Designing a minibinder against an endonuclease from Planctomycetota

Target sequence: MYYVYILQSLKTGKLYIGHTDNLARRLQEHNTGRGGKYTRQNSPWKLVYSEHRSDRSSAARREQYLKSTRGSQEKKKLAGVFV

Starting binder: MKITKEEFKNVTTAEDVKNAIEEFAKLLPNAKVEVEVKDGGYVDITLEVNGKELNNEVSIDDKGGLSYDGQDNSIILSVTREDDKTLKIILVEQ

In silico complex, binder last:
């Protein structure tokens, strides 16, 4: 089971988009100082959207779409629904 | 739109991921990369392509499970697995 997700920085409002097989672990990684320079500078992060995918390839393609110009309006709609 | 992609075999650890990312960056003519492996299988990636900086993070758990995320940008990096030992890396320049 794979997840595609959108995180939003509670500090800056910036979005982070990814895929994982363990959503809770990933959120904890970013919020406990384990992340890289960028994610620490924008900590804490809130999960604003997630969806399931049946395999890694499908999750990766969905993530790439949401990051792309073509997916930008959908990304904003999905992220804004939880505001 | 320009797409660069490559597969890397025998990639099972965070250090293997770092090496794969560094090799991938050599395929990009105007790129700079900095990759740091941190405790717990965490890989912090800073990639600059054509003056645009991307921040991305990979983690690999003790069962080989991969998590990947990063900024949305006009340049999109994707890191995923094709199988338990193969890493696939794609960069799309929009």
């Amino acid at each position: 089971m794979y997840y595609v997700y959108i995180l939003q920085s509670l500090k800056t409002g910036k979005l982070y988009i990814g895929h994982t097989d363990n959503l809770a672990r990933r959120l904890q990684e970013h919020n406990t100082g384990r992340g890289g320079k960028y994610t620490r500078q924008n900590s804490p992060w809130k999960l604003v959207y997630s969806e399931h995918r049946s395999d890694r390839s499908s999750a990766a393609r969905r993530e790439q779409y949401l990051k792309s110009t073509r997916g930008s309006q959908e990304k904003k709609k999905l992220a804004g629904v939880f505001v | 739109m320009k797409i660069t992609k490559e597969e890397f075999k025998n990639v099972t650890t965070a250090e293997d991921v770092k090496n794969a990312i560094e090799e991938f960056a050599k395929l990009l003519p105007n790129a700079k990369v900095e990759v740091e492996v941190k405790d717990g299988g965490y890989v912090d990636i800073t990639l600059e392509v054509n003056g645009k900086e991307l921040n991305n993070e990979v983690s690999i758990d003790d069962k080989g499970g991969l998590s990947y995320d990063g900024q949305d940008n006009s340049i999109i990096l994707s890191v995923t697995r094709e199988d338990d030992k193969t890493l696939k890396i794609i960069l799309v320049e929009q």

All structures and outcomes here were computed rather than measured, with each effect inferred by comparing predicted interfaces.

Variant 1. S59→D with L91→Y was predicted to bind far more weakly than the starting binder, which served as the reference until a variant improved on it. Binder S59, on strand 4, had hydrogen-bonded to target R26 and E29, while L91 had no stable contact. An aspartate might have repelled E29, but the variant had no reliable placement in which to check this.

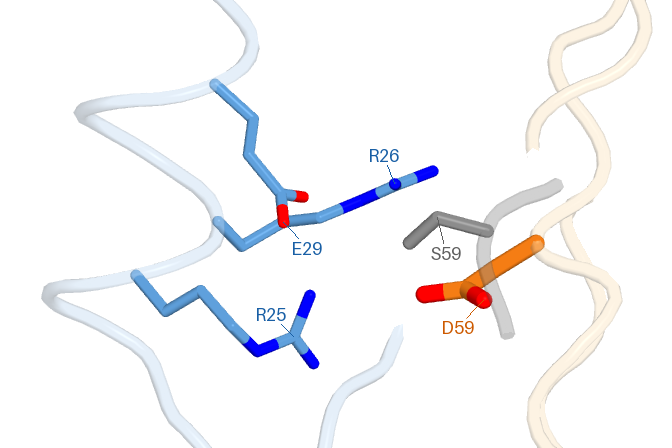
S59→D beside target R25, R26 and E29, with the old side chain gray, the new one orange and target residues blue. The close-ups each come from a single predicted structure, whose polar contacts are dashed; the discussion ignores those that don't recur across predictions.

Variant 2. R81→K with Q94→A was expected to reduce affinity sharply. Binder R81, on strand 6, had rested against target R56, and the terminal Q94 had touched target S68 and hydrogen-bonded to the T69 backbone. Lysine lacks arginine's flat stacking group and alanine lacks an amide, so either might have mattered. No dependable complex emerged.

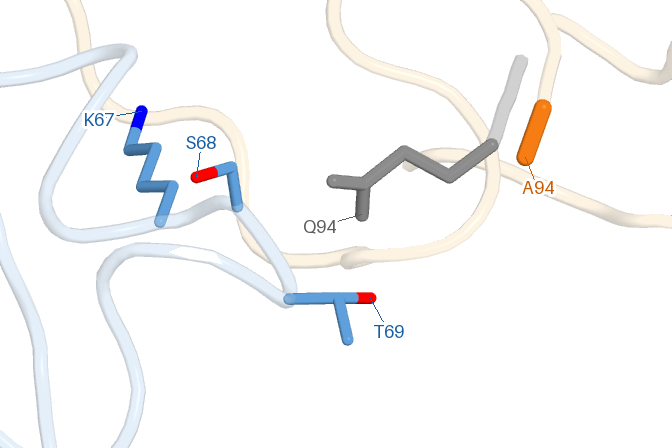
Q94→A near target K67, S68 and T69.

Variant 3. E57→D with Y68→H was predicted to improve binding greatly. On strand 4, the shorter D57 kept the hydrogen bonds to target Y16 and R26, the latter through its backbone, and lay against H30 instead of T39. On strand 5, H68 preserved the backbone pairing with target H19 and hydrogen-bonded to E63, which tyrosine had only leaned on. Smaller polar groups may have fitted better, though neither replacement was tested alone. Both entered the reference.

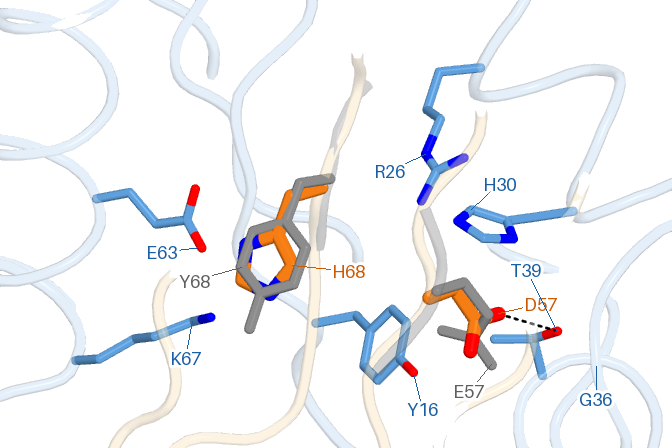
E57→D and Y68→H with target Y16, R26, H30, T39 and E63.

Variant 4. L66→E with R81→Q was computed to be strongly unfavorable. Binder L66, on strand 5, had only grazed target H19 and T20, and R81 had lain against target R56. The complex could not be modelled reliably. This second setback involving R81 hinted that arginine mattered there, although a partner replacement accompanied it both times.

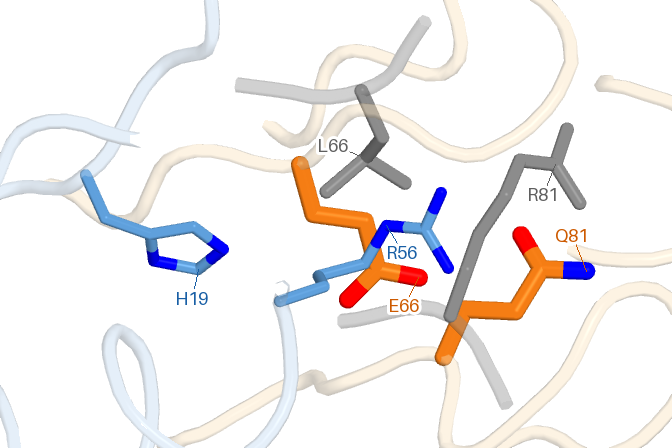
L66→E and R81→Q near target H19 and R56.

Variant 5. D57→Y with G65→A was predicted to impair binding severely. Binder Y57 gave up the contacts with target Y16, reaching G35, G36 and the R34 backbone instead. Binder Y42 lost its packing on target H30 and G35 but bonded to E29, suggesting that the new ring had crowded it aside. Binder A65, like glycine, only brushed target D21.

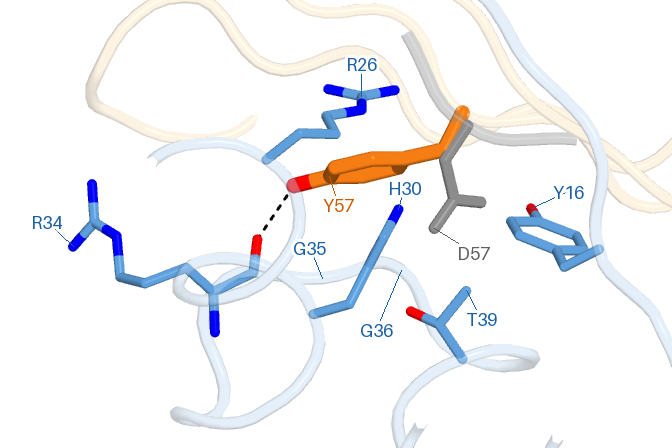
D57→Y among target Y16, R26, H30, R34, G35 and G36.

Variant 6. L77→R with S78→I, both on strand 6, was predicted to bind more weakly. Neither original residue had made much contact. Binder R77 hydrogen-bonded to target Q64 but brought its positive charge near target R61, while I78 remained marginal. Binder D72 and I76 also lost their packing on target K67, so repulsion and a shifted fit may have outweighed the new bond.

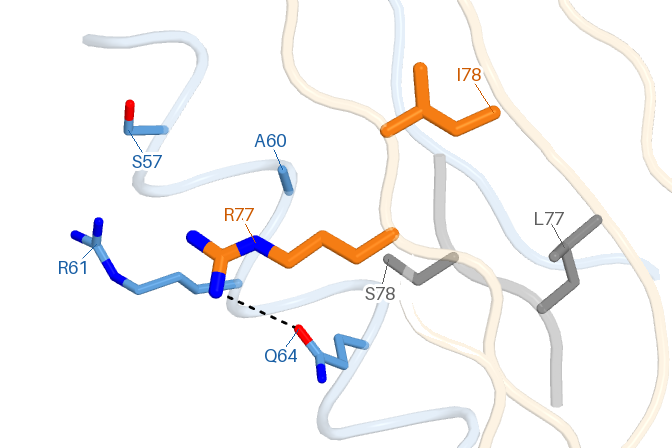
L77→R and S78→I near target A60, R61 and Q64, with the old binder overlaid on the new pose.

Variant 7. For D57→H with H68→R, affinity was expected to fall steeply. The replacements removed the side chains that had hydrogen-bonded to target Y16 and E63. Arginine can in principle pair with glutamate, but both new residues were larger and may not have fitted. Without a trustworthy placement, the cause remained open.

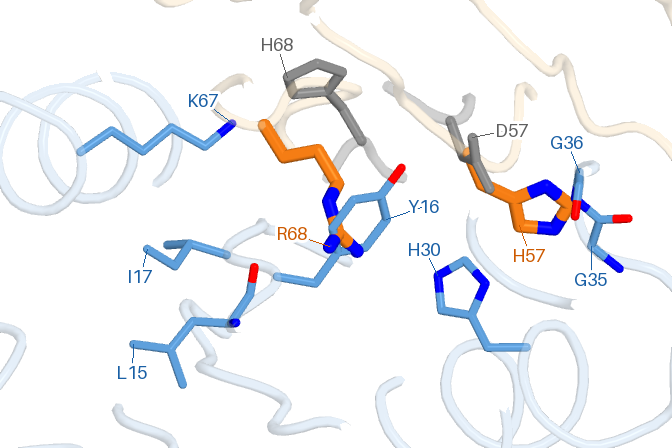
D57→H and H68→R near target Y16, H30 and K67, with the variant overlaid on the earlier pose.

Variant 8. K38→I with H68→Y was computed to be highly unfavorable. On strand 2, I38 removed a positive charge near target R40 but largely lost lysine's contact with G35. Binder Y68 made neither the bond to target E63 nor the backbone pairing with H19, and D57 stopped packing on target Y16. Tyrosine had allowed that pairing in the starting binder, so its ring alone did not explain the change.

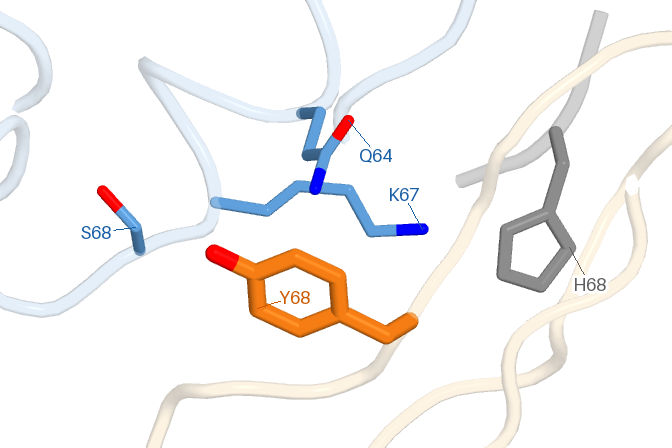
H68→Y near target Q64, K67 and S68, with the old binder overlaid on the new pose.

Variant 9. D61→W with D69→I was predicted to bind much more weakly, and no credible complex formed. Binder D61, on strand 4, had made a salt bridge with target R25. Binder D69, on strand 5, had sat among target Y5, Y16 and H30, hydrogen-bonding to Y5 and H30 and pairing its charge with R26. Hydrophobic side chains could not supply those salt bridges, a plausible reason for the loss.

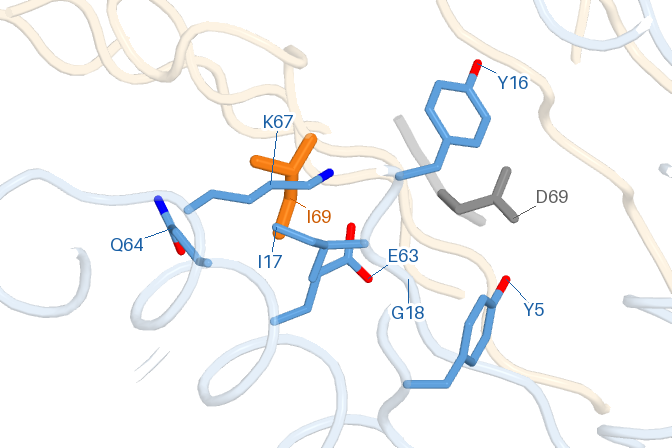
D69→I near target Y5, Y16 and I17, with the variant overlaid on the earlier pose.

Variant 10. Q71→M with I76→V was expected to reduce affinity. In the loop after strand 5, M71 still lay against target Y16 and Y38 but lacked glutamine's hydrogen bond to Y38. The smaller V76 kept target K67 and traded S68 for Q64. New contacts from binder N55, D72 and L77 apparently did not compensate.

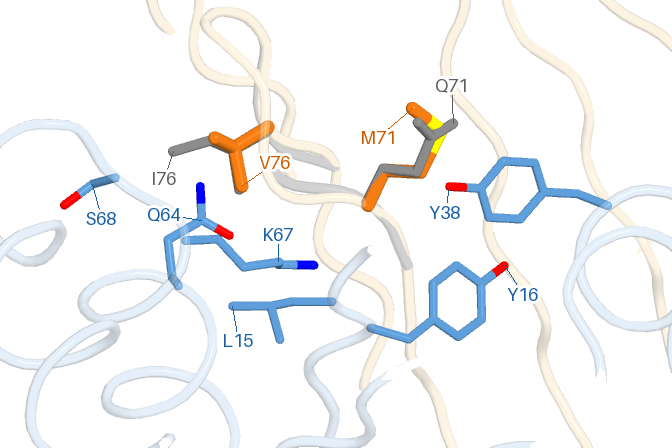
Q71→M and I76→V with target Y16, Y38, Q64, K67 and S68.

Variant 11. D72→S with V92→I was predicted to bind more tightly. In the same loop, S72 kept contact with target K67 but gave up I17 and a salt bridge to K75, which was thus dispensable. On strand 7, I92 skimmed target Q64 as valine had. Binder S78 newly touched and hydrogen-bonded to Q64, so the benefit may have been indirect. Both replacements were carried forward.

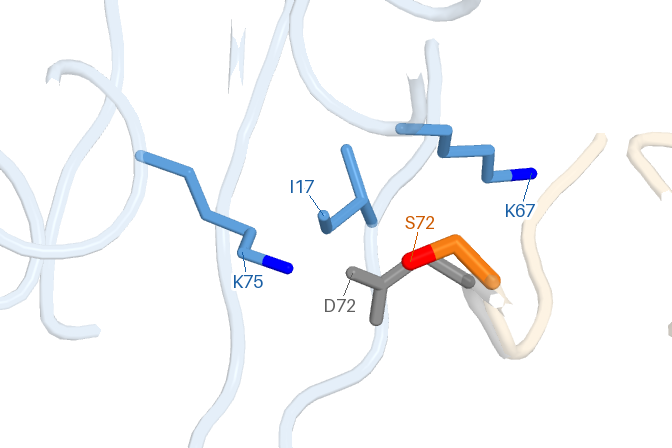
D72→S near target I17, K67 and K75.

Variant 12. K38→E with L77→F was predicted to impair binding. Binder E38 removed the like charge near target R40 but formed no salt bridge, bonding instead to the G35 backbone. Binder F77 gained a backbone hydrogen bond to target K67, while D44 lost its bond to the target K37 backbone. These mixed changes did not clearly explain the outcome.

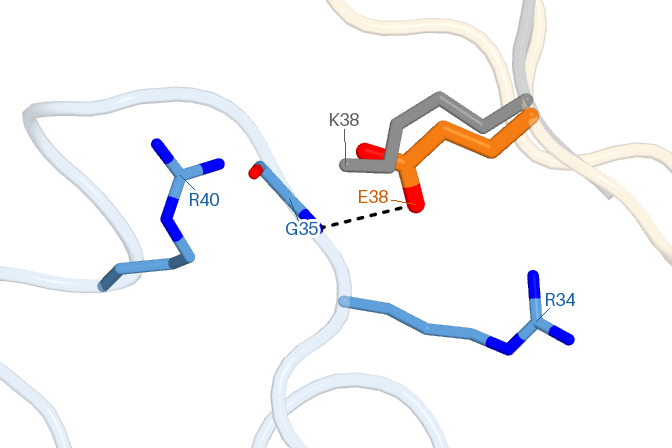
K38→E near target R34, G35 and R40.

Variant 13. G65→N with S78→V was expected to enhance affinity. Binder N65, on strand 5, lay against target D21, which glycine had hardly reached. Binder V78 exchanged serine's hydrogen bond to target Q64 for packing on E63 and Q64. Binder I92 also settled against Q64, and the L77 backbone bonded to target K67. A closer fit along this target helix may have helped, and the pair joined the reference.

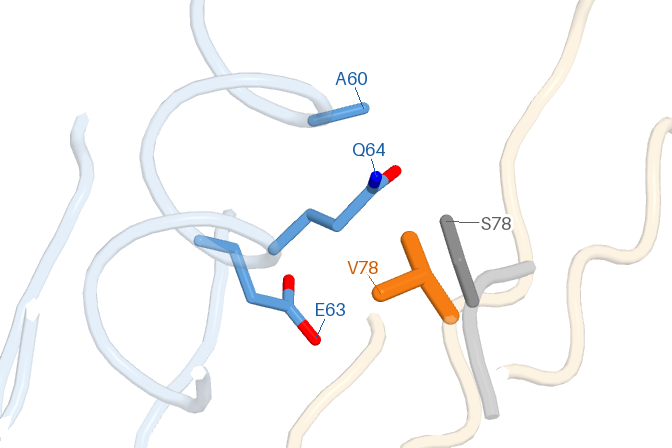
S78→V beside target A60, E63 and Q64.

Variant 14. D61→E with E82→N was computed to be markedly unfavorable. Binder E61 kept the salt bridge to target R25 and no longer sat near the like-charged D21, while position 82, on strand 6, stayed peripheral. Binder D83 gained a salt bridge to target R56, but R81 lost its packing there and K38 left target G35. The contacts did not readily account for so large a drop.

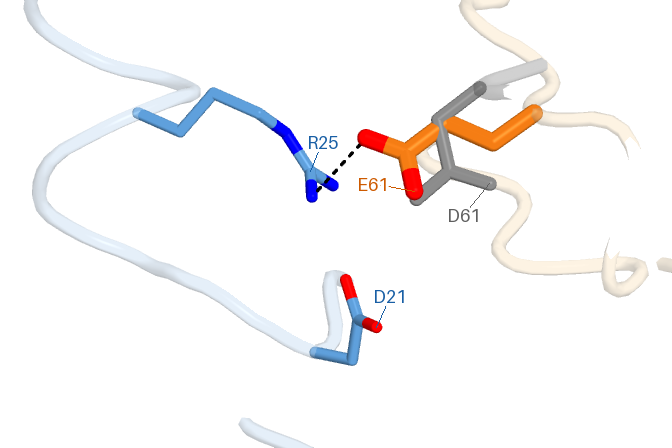
D61→E with target D21 and R25.

Variant 15. D57→G with L66→W was predicted to leave binding about the same. Binder G57 lost nearly all contact with target Y16, R26 and H30, and S59 lost its bond to R26. Meanwhile W66 spread over target H19 and R56, hydrogen-bonded to H19, and bonded through its backbone to D21. A gain at one position may have offset a loss at the other. Neither replacement was kept.

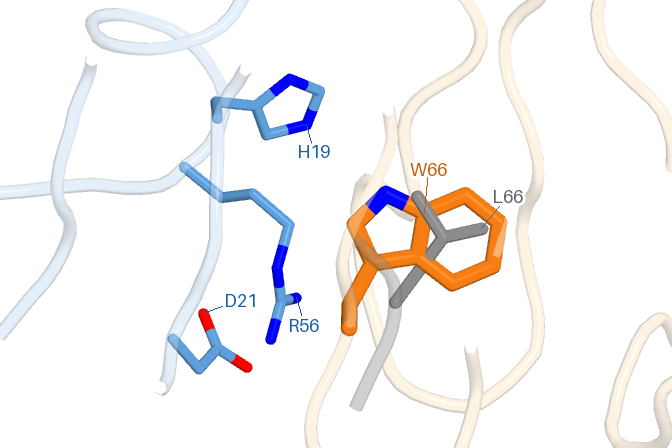
L66→W with target H19, D21 and R56.

Variant 16. D44→W with N56→F was expected to reduce affinity considerably. On strand 3, W44 still touched target G36 but lacked aspartate's hydrogen bond to the K37 backbone. On strand 4, F56 made little contact. Binder N55 and D57 both lost hydrogen bonds to target Y16, so the added bulk may have displaced that strand.

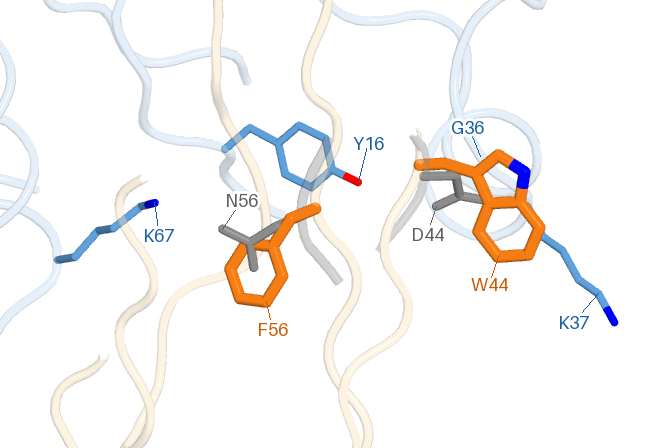
D44→W and N56→F near target Y16, G36, K37 and K67.

Variant 17. E34→D with I76→F was computed to be roughly neutral. Binder position 34, on strand 2, had no lasting target contact in either form. Binder F76 retained target K67 and S68 and added Q64, while S72 gained hydrogen bonds to the target K67 backbone and K75. The site seemed to tolerate a larger hydrophobic group, but the reference stayed unchanged.

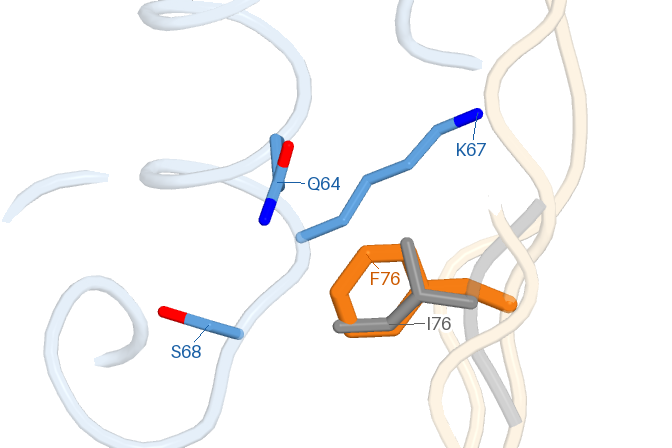
I76→F beside target Q64, K67 and S68.

Variant 18. N65→Q with D69→Y was predicted to impair binding drastically, leaving no reliable complex. Glutamine lengthened the side chain that had met target D21. Tyrosine removed the carboxylate that had engaged target Y5, R26 and H30. As in variant 9, losing binder D69 was a likely cause, though it was never isolated.

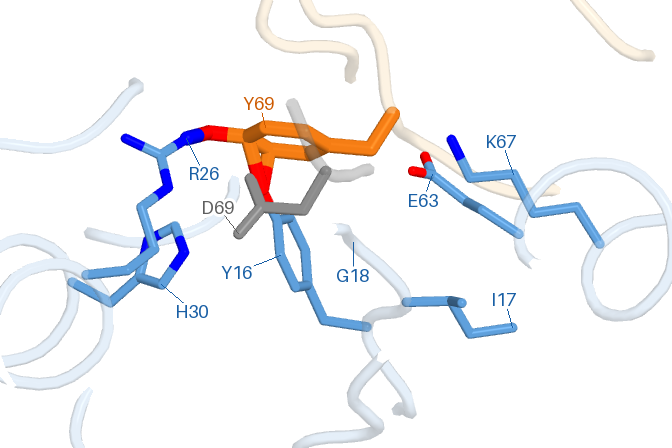
D69→Y near target Y16, R26 and H30.

The best design overall was variant 13, carrying E57→D, G65→N, Y68→H, D72→S, S78→V and V92→I. Its interface was modelled with confidence, and it was predicted to bind far more tightly than the starting binder.

Final binder: MKITKEEFKNVTTAEDVKNAIEEFAKLLPNAKVEVEVKDGGYVDITLEVNGKELNNDVSIDDKGNLSHDGQSNSIILVVTREDDKTLKIILIEQ

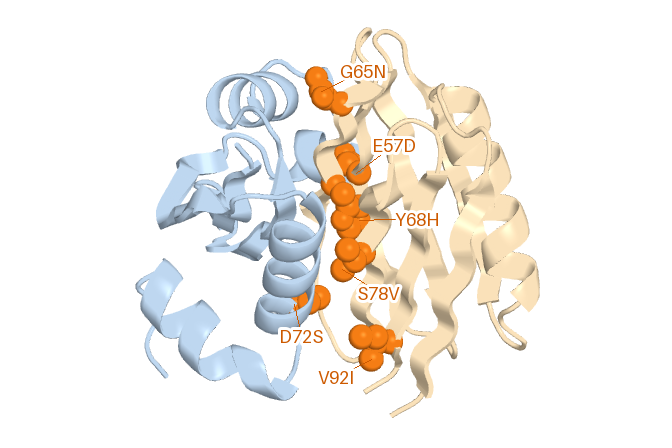
The final complex, with the target pale blue, the binder pale orange and the changed side chains as orange spheres.

The predictions favored a binder whose strand 5 paired with the target backbone, binder H68 with target H19 and binder G70 with target I17. Compact polar side chains surrounded that pairing: binder D69 for target Y5, R26 and H30, D57 for target Y16, H68 for target E63, and S67 for target T20 and R25. Further out, the favored design had binder D61 facing target R25, D44 bonding to the target K37 backbone and Q71 bonding to target Y38. Hydrophobic binder residues at 76, 78 and 92 covered the target stretch from E63 to S68, and binder R81 lay against target R56.

The predictions disfavored variants that removed D69 or R81, changed D61, put rings at 44, 56 or 57, or placed a positive charge at 77 near target R61. Because replacements always came in pairs, these preferences remained inferences. Added polar contacts alone did not ensure better predicted binding, and the variants that improved kept the central strand pairing intact.